Mutating a nanobody against ribose 1,5-bisphosphokinase

The target, ribose 1,5-bisphosphokinase from Gammaproteobacteria: MSKGYSFDVNGVVNAAPKADKPGQLYYVIGPSGAGKDSIISALREQFVEDLVVAHRYITRAADAGGENHVELSDDEFFIRYSRNMFAMSWQAHGMSYGIGQEVYQWMDAGLSVVVNGSRAYLDAARELFGERLVPVVVSVTP

The starting nanobody, numbered sequentially along its chain: QVQLVESGGGLVQAGGSLRLSCAASGSISSPSIMGWYRQAPGKQRELVAAISKSGLVVYADSVKGRFTLSRDNAKNTVYLQMNSLKPEDTAVYYCNVFGPPTYWGQGTQVTVSS

Backbone model:
Amino acid sequence: MSKGYSFDVNGVVNAAPKADKPGQLYYVIGPSGAGKDSIISALREQFVEDLVVAHRYITRAADAGGENHVELSDDEFFIRYSRNMFAMSWQAHGMSYGIGQEVYQWMDAGLSVVVNGSRAYLDAARELFGERLVPVVVSVTP
Amino acid sequence: QVQLVESGGGLVQAGGSLRLSCAASGSISSPSIMGWYRQAPGKQRELVAAISKSGLVVYADSVKGRFTLSRDNAKNTVYLQMNSLKPEDTAVYYCNVFGPPTYWGQGTQVTVSS
Repeated sequence: MSKGYSFDVNGVVNAAPKADKPGQLYYVIGPSGAGKDSIISALREQFVEDLVVAHRYITRAADAGGENHVELSDDEFFIRYSRNMFAMSWQAHGMSYGIGQEVYQWMDAGLSVVVNGSRAYLDAARELFGERLVPVVVSVTP
Repeated sequence: QVQLVESGGGLVQAGGSLRLSCAASGSISSPSIMGWYRQAPGKQRELVAAISKSGLVVYADSVKGRFTLSRDNAKNTVYLQMNSLKPEDTAVYYCNVFGPPTYWGQGTQVTVSS
């Protein structure tokens, strides 16, 4: 299994193993919106340019502040899920979350992909992606 | 852990009926989506029917009007009534449950003889 990283967005970034492969999926666990830019900046310093951030499809009301967040109605989520349009999907806090199948195409093209994930779904994500999944734990200190 | 109990598959003559059921039990609460997919030899797995927690149902075009999907939310169970069966319906039928967590059944064989 790939070793994970830990990042403190307000402090010194811990020395983690450098990303040494293209086409990895960085599965980010941490507060929504609080650490995303810092995670992207840290990863881009390691990769230089071949990093993309995956959209989350969420059954959450509009204007929740998620820049890569695409709102879906419950019905639209249901239709996409039943038609196998998500690579990963989970439920949390009464809402449904999806990551689109496009992440496979991006990873196969050699792009590293950042996913804002759920801690509870991590084991399932590891089964899907194996050694291509790199967990990233993000924290915020005062 | 989650267990899916699939039942109702078997051998039936064309024009006949079968009723599949899938009950989700174990470490699962209030599945938001339940449904059936099928895979015939040499073909990709395809949607048969799926039902949301609120009762919205989608059907594959090939089964509309012949199959009816329903769910019992109190029992976390989904039922597929299959009428007017055709040899083309022969496949392994897989139960799927979304959230939390997501799970696939081991499959049950449906064989429709001409």

All structures and effects described here are computed predictions, and none has been confirmed by experiment.

What does Ser52Gly, in CDR2 of the starting nanobody, do?

Prediction: Predicted affinity rises. Ser52 rests against Phe78 on a target helix, whereas glycine only grazes it. Removing a polar hydroxyl from beside this aromatic ring may let the surrounding binder residues settle more comfortably. This mutant becomes the reference, the best design so far, on which further mutations are made.

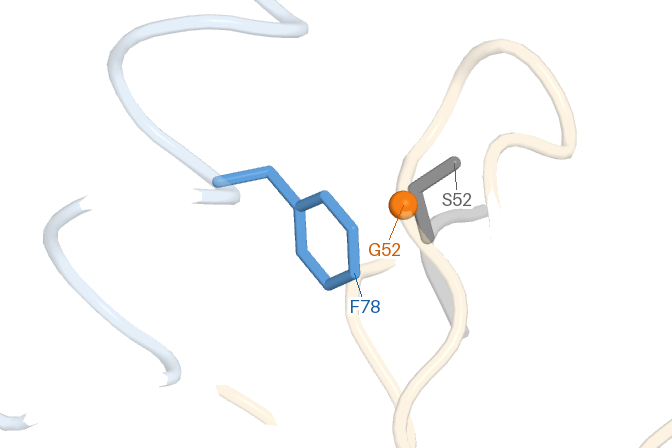
Ser52Gly beside target Phe78, with the old side chain in gray, the new in orange and target residues in blue. Only one of the repeated predictions is pictured each time, with dashes for its possible hydrogen bonds; a bond that most other predictions lack is treated as absent in the text.

How does Gly52Asn/Asn96Leu, spanning CDR2 and CDR3, compare with the reference?

Prediction: The pair is predicted to be deleterious and is dropped. Asn52 presses on target Phe78 and hydrogen-bonds to target Asp75. Leu96 lies against target Tyr81 but cannot make the hydrogen bond that Asn96 does, and binder Phe98 loses touch with target Ser96. Crowding at 52 or the changes around 96 could be responsible.

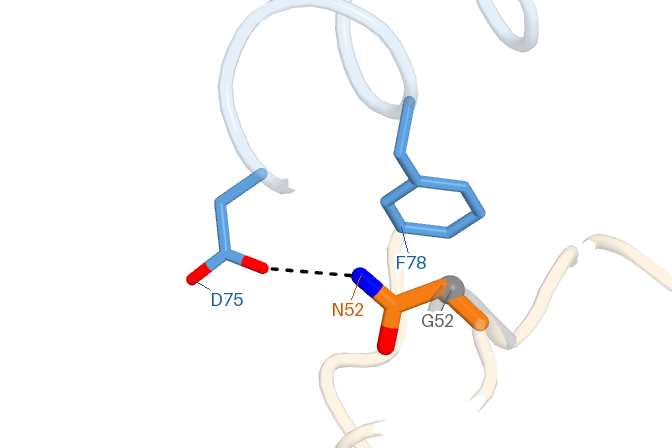
Gly52Asn with target Asp75 and Phe78.

What about Ile33Pro/Pro100Glu, in CDR1 and CDR3?

Prediction: Predicted affinity rises, and both mutations enter the reference. Ile33 contacts target Phe78 and Tyr81, while proline keeps only Phe78. Pro100 skims target Trp90, Gln91 and Tyr121, whereas the longer glutamate lies against target Gln91 and Ala120. The gain comes despite the loss of the hydrogen bond from binder Asn96 to target Tyr81. Proline may stiffen CDR1, but neither mutation can be credited alone.

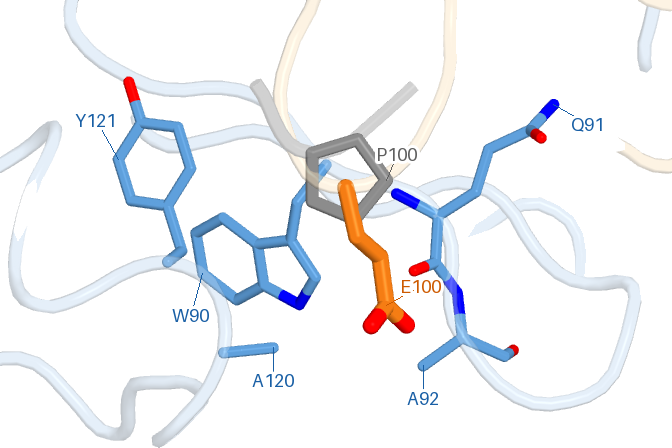
Pro100Glu among target Trp90, Gln91, Ala92, Ala120 and Tyr121.

Does Lys53Arg, in CDR2, make a difference?

Prediction: It is predicted to be neutral, so lysine stays. Lys53 brushes target Asp74 and Gly94, and arginine brushes target Asp74 and Gln91. Both are positively charged, and neither engages the nearby acid firmly.

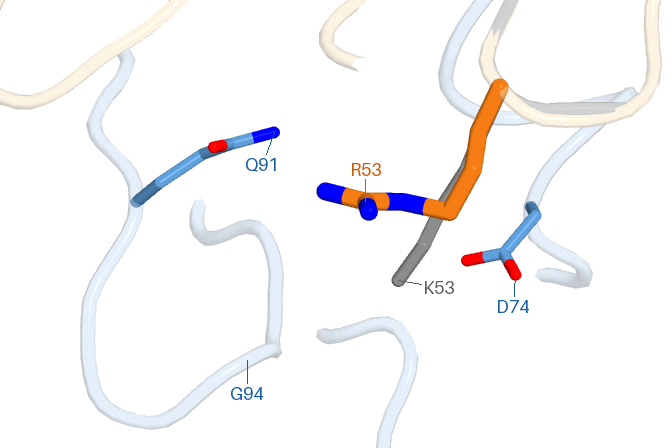
Lys53Arg near target Asp74, Gln91 and Gly94.

What happens with Leu56Lys/Glu100Pro, in CDR2 and CDR3?

Prediction: Predicted affinity falls sharply, and the reference is retained. Leu56 covers Asp75, Phe78 and Ile79 on the target helix, but lysine holds only Ile79. The nanobody shifts, and Pro100 meets target Tyr81, Ser89, Trp90 and Gln91, giving up glutamate's contact with target Ala120. Binder Val58 leaves target Phe78, and binder Phe98 trades target Phe77 and Ser89 for Phe78 and Ser82. A charge on the helix's largely hydrophobic patch is a plausible cause, though this mutant does not isolate it.

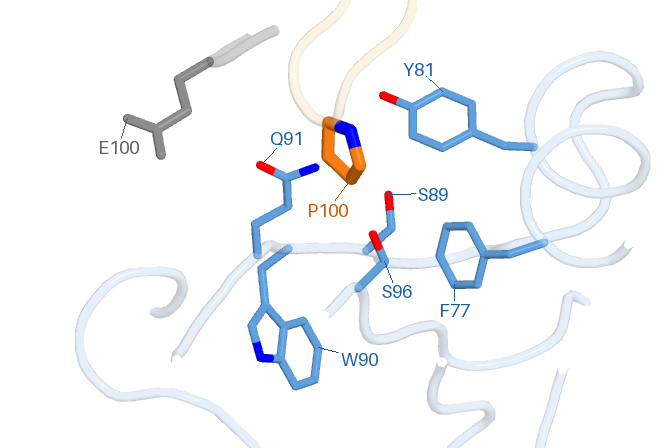
Glu100Pro, with the old binder laid onto the new pose, near target Phe77, Tyr81, Ser89, Trp90, Gln91 and Ser96.

How do the adjacent CDR3 mutations Val97Met/Phe98Thr fare?

Prediction: They are predicted to be strongly deleterious and are discarded. Phe98 nestles among target Phe77, Tyr81, Ser89, Trp90, Gln91 and Ser96, bridging helix and strands. The small, polar threonine reaches only Tyr81. Val97 grazes that same tyrosine, while methionine finds no stable partner. Binder Leu47 and Pro101 also part from target Arg83 and Tyr121, respectively, and the backbone hydrogen bond between binder Gly99 and target Gln91 breaks. Emptying the aromatic pocket is the likeliest explanation, although Met97 may contribute.

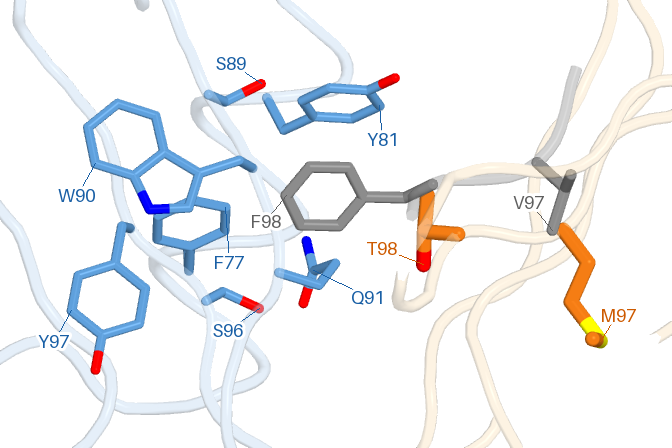
Val97Met/Phe98Thr with target Phe77, Tyr81, Ser89, Trp90, Gln91, Ser96 and Tyr97.

What is the effect of Pro101Ile, further along CDR3?

Prediction: The mutation is predicted to be beneficial and joins the reference. Both residues lean on Tyr121 of a second target helix, so the contacts alone do not explain the gain. A branched side chain may fit the ring better, or removing proline may relax the loop.

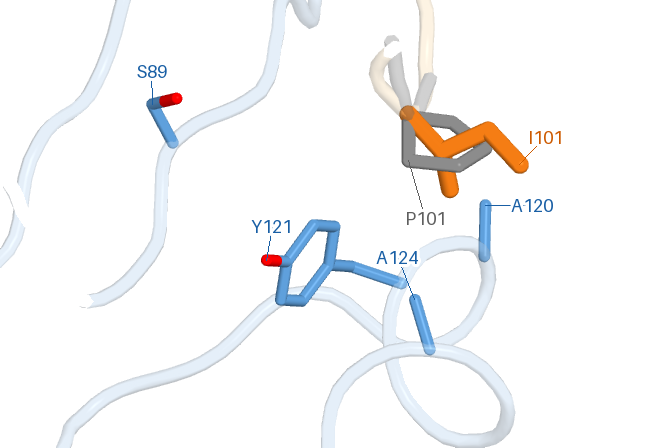
Pro101Ile near target Ser89, Ala120, Tyr121 and Ala124.

And Ile101Gly, at the same position?

Prediction: Predicted affinity falls, so isoleucine remains. Glycine loses target Tyr121 and only skims target Ser89. Binder Glu100 leaves target Ala120 and takes over from Gly99 in bonding to the backbone of target Gln91, while binder Asn96 regains its hydrogen bond to target Tyr81. These bonds apparently cannot make up for the lost hold on the second helix.

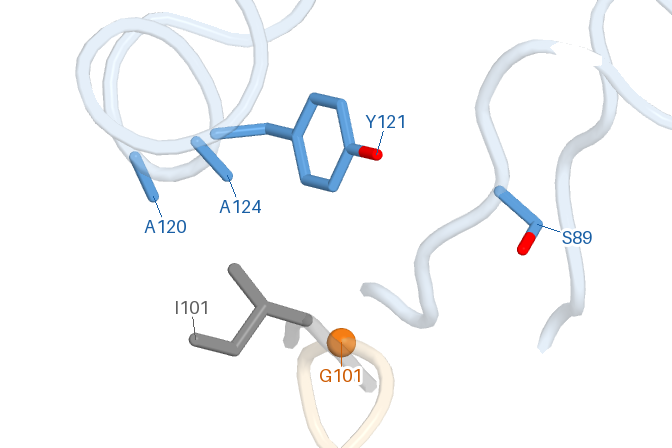
Ile101Gly near target Ser89, Ala120, Tyr121 and Ala124.

What follows from Ser29Tyr, in CDR1?

Prediction: Predicted affinity holds steady, and serine is kept. Ser29 hardly reaches target Gln91. Tyrosine lies against target Gln91 and Gly94 and hydrogen-bonds to the backbone of target His93 and Gly94, while binder Ser32 gains a bond to Gln91. The added contacts bring no clear benefit, perhaps because bonds at this edge merely replace bonds to water.

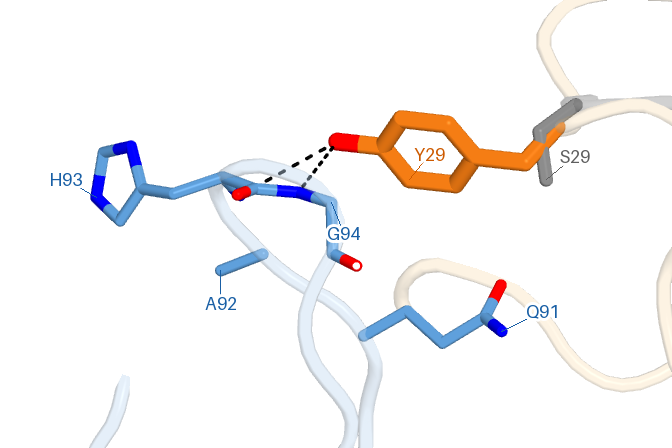
Ser29Tyr beside target Gln91, Ala92, His93 and Gly94.

Where does Ser32Thr/Phe98Leu, in CDR1 and CDR3, leave the design?

Prediction: The combination is predicted to be neutral and is not adopted. Thr32 turns a faint contact with target Gln91 into a hydrogen bond, and binder Pro33 picks up target Tyr81. Leu98 retains target Tyr81, Ser89, Trp90 and Gln91 but loses Phe77 and Ser96. Hydrophobic bulk may be enough for this pocket, though the CDR1 contacts could be masking a cost.

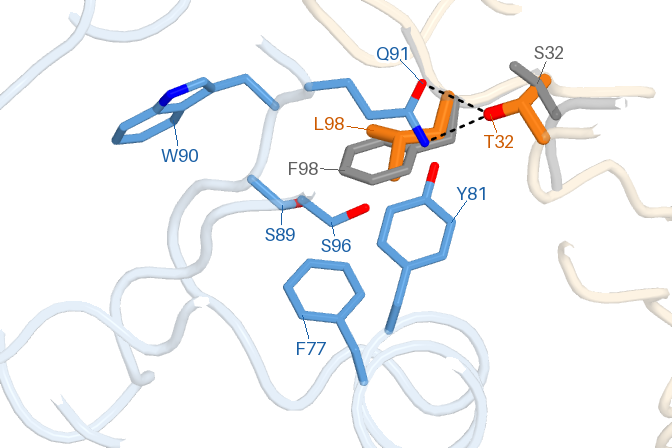
Ser32Thr/Phe98Leu with target Phe77, Tyr81, Ser89, Trp90, Gln91 and Ser96.

How does the CDR2 mutation Leu56Met perform?

Prediction: Predicted affinity is essentially unchanged, and leucine stays. Methionine covers the same target residues, Asp75, Phe78 and Ile79, suggesting that either nonpolar chain suits this patch.

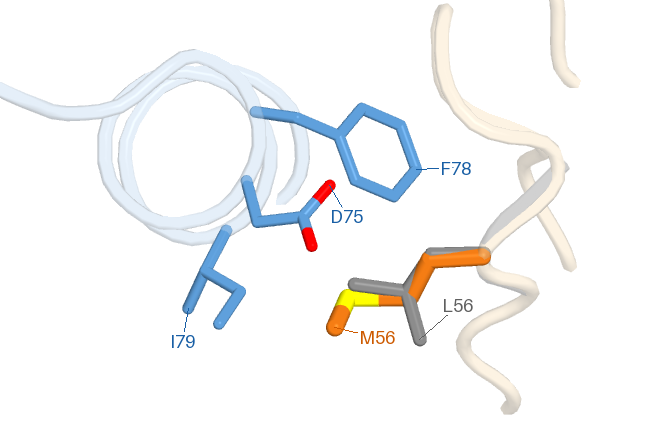
Leu56Met against target Asp75, Phe78 and Ile79.

What does Ser32Arg do in CDR1?

Prediction: It is predicted to be neutral and is left out. Like serine, arginine makes only glancing contact with target Gln91. A salt bridge appears between binder Lys53 and target Asp74, without an evident payoff.

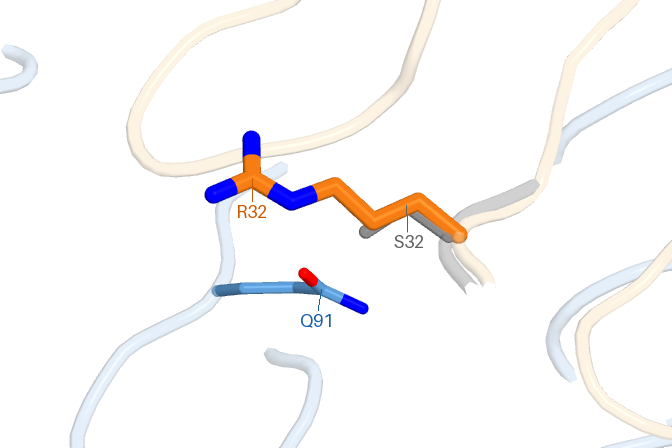
Ser32Arg near target Gln91.

Does Tyr59Asp, at the end of CDR2, alter the outcome?

Prediction: Predicted affinity stays level, and the reference stands. Tyrosine and aspartate both sit at the fringe of target Arg83. The new negative charge is probably too far away to pair with it.

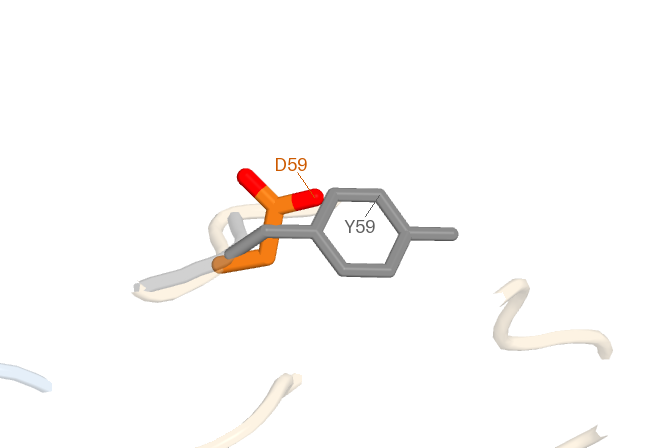
Tyr59Asp, with no target residue close enough to be drawn.

What does Lys53Arg do now that the reference carries Ile101?

Prediction: It is again predicted to be neutral and is not kept. Lysine grazes target Asp74, Gln91 and Gly94, and arginine only the first two, so the position remains loosely engaged.

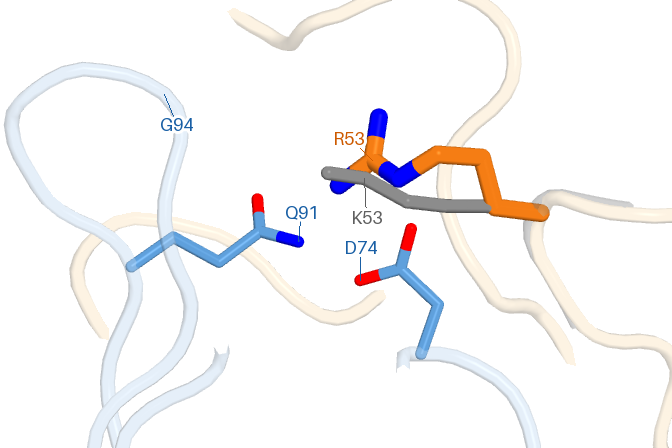
Lys53Arg with target Asp74, Gln91 and Gly94.

How does Ile101Thr compare in CDR3?

Prediction: There is little change in predicted affinity, so Ile101 is retained. Threonine still rests on target Tyr121. Both residues branch at the beta carbon, unlike proline and glycine, so shape may count for more here than strict hydrophobicity.

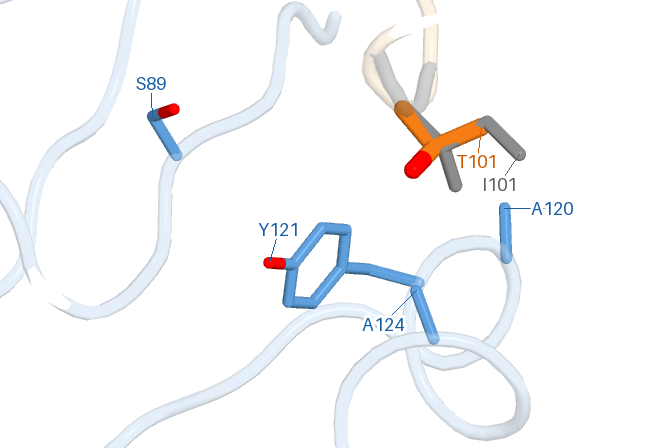
Ile101Thr near target Ser89, Ala120, Tyr121 and Ala124.

What about Tyr59Gln, in CDR2?

Prediction: This mutation is predicted to be neutral and is set aside. Glutamine, like tyrosine, scarcely meets target Arg83. Aromatic, acidic and amide side chains all seem interchangeable here.

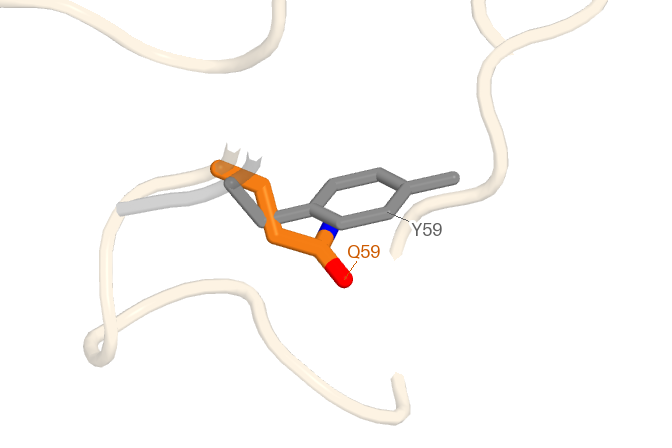
Tyr59Gln, with no target residue near enough to be shown.

What comes of Gly99Ala, in the middle of CDR3?

Prediction: Predicted affinity is about the same, and glycine stays. Gly99 bonds backbone to backbone with target Gln91, and alanine's backbone also bonds to that residue. Binder Lys53, Phe98 and Glu100 add hydrogen bonds to it, but Phe98 loses target Ser96 and Glu100 loses target Ala120. The gains and losses may cancel.

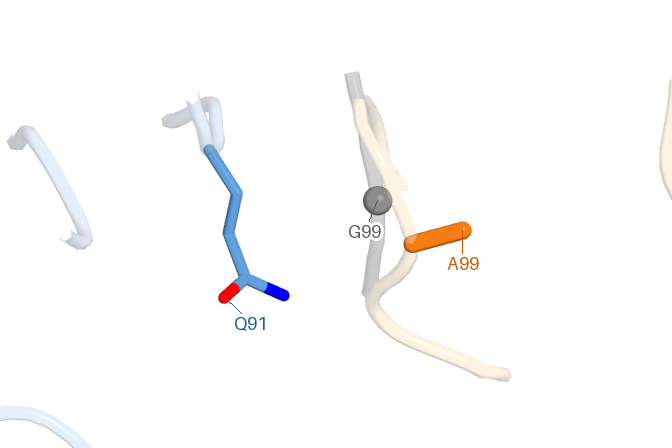
Gly99Ala beside target Gln91.

What does Glu100Pro do by itself in CDR3?

Prediction: It is predicted to be neutral, so glutamate is kept. Proline exchanges packing on target Ala120 for light contacts with target Trp90, Gln91, Ala120 and Tyr121. This tolerance points to Lys56 in the earlier sharp fall, and perhaps to Pro33 in the gain from Ile33Pro/Pro100Glu. Both inferences are tentative, because position 101 has since changed.

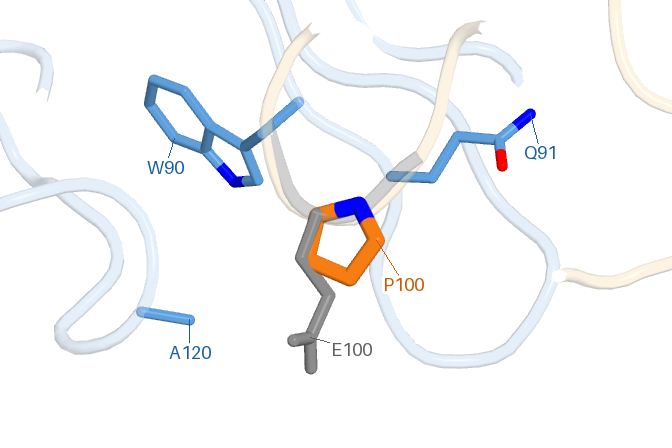
Glu100Pro near target Trp90, Gln91 and Ala120.

The best design overall is Ile33Pro/Ser52Gly/Pro100Glu/Pro101Ile, with a confidently modelled interface and predicted affinity far above the start.

Its sequence: QVQLVESGGGLVQAGGSLRLSCAASGSISSPSPMGWYRQAPGKQRELVAAIGKSGLVVYADSVKGRFTLSRDNAKNTVYLQMNSLKPEDTAVYYCNVFGEITYWGQGTQVTVSS

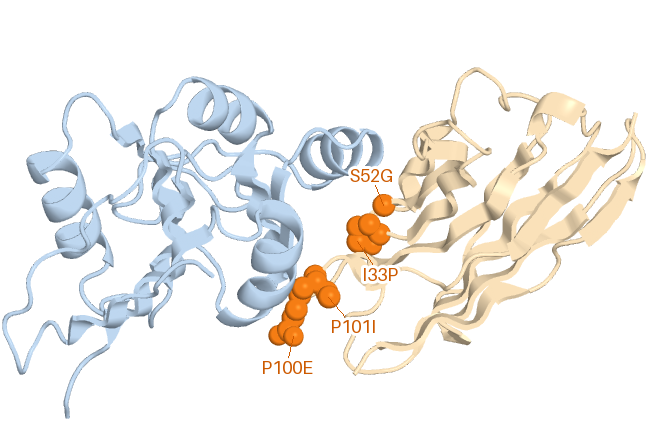
The final complex, with the target in pale blue, the binder in pale orange and side chains that differ from the start as orange spheres.

What does this target want from a binder?

The predictions favor a nonpolar surround for target Phe78, supplied by binder Pro33, Ala50, Leu56 and Val58, with glycine at 52 and leucine or methionine at 56. Along the same target helix, binder Ser54 hydrogen-bonds to Asp75, framework Tyr37 bonds to the backbone of Ser82, and framework Leu47 rests on Arg83.

In CDR3, they favor a large hydrophobic residue at 98 for the pocket lined by target Phe77, Tyr81 and Trp90, and a branched one, isoleucine or threonine, at 101 against target Tyr121. The backbone at 99 bonds to target Gln91, and binder Thr102 bonds to target Tyr81. Binder positions 29, 32, 53, 59 and 100 tolerate the substitutions tried on the reference singly, and extra polar contacts around the rim bring little predicted gain.

The predictions argue against glycine or proline at 101. They also warn against lysine at 56, threonine at 98 with methionine at 97, and asparagine at 52 with leucine at 96, though each of these warnings rests on a double mutant.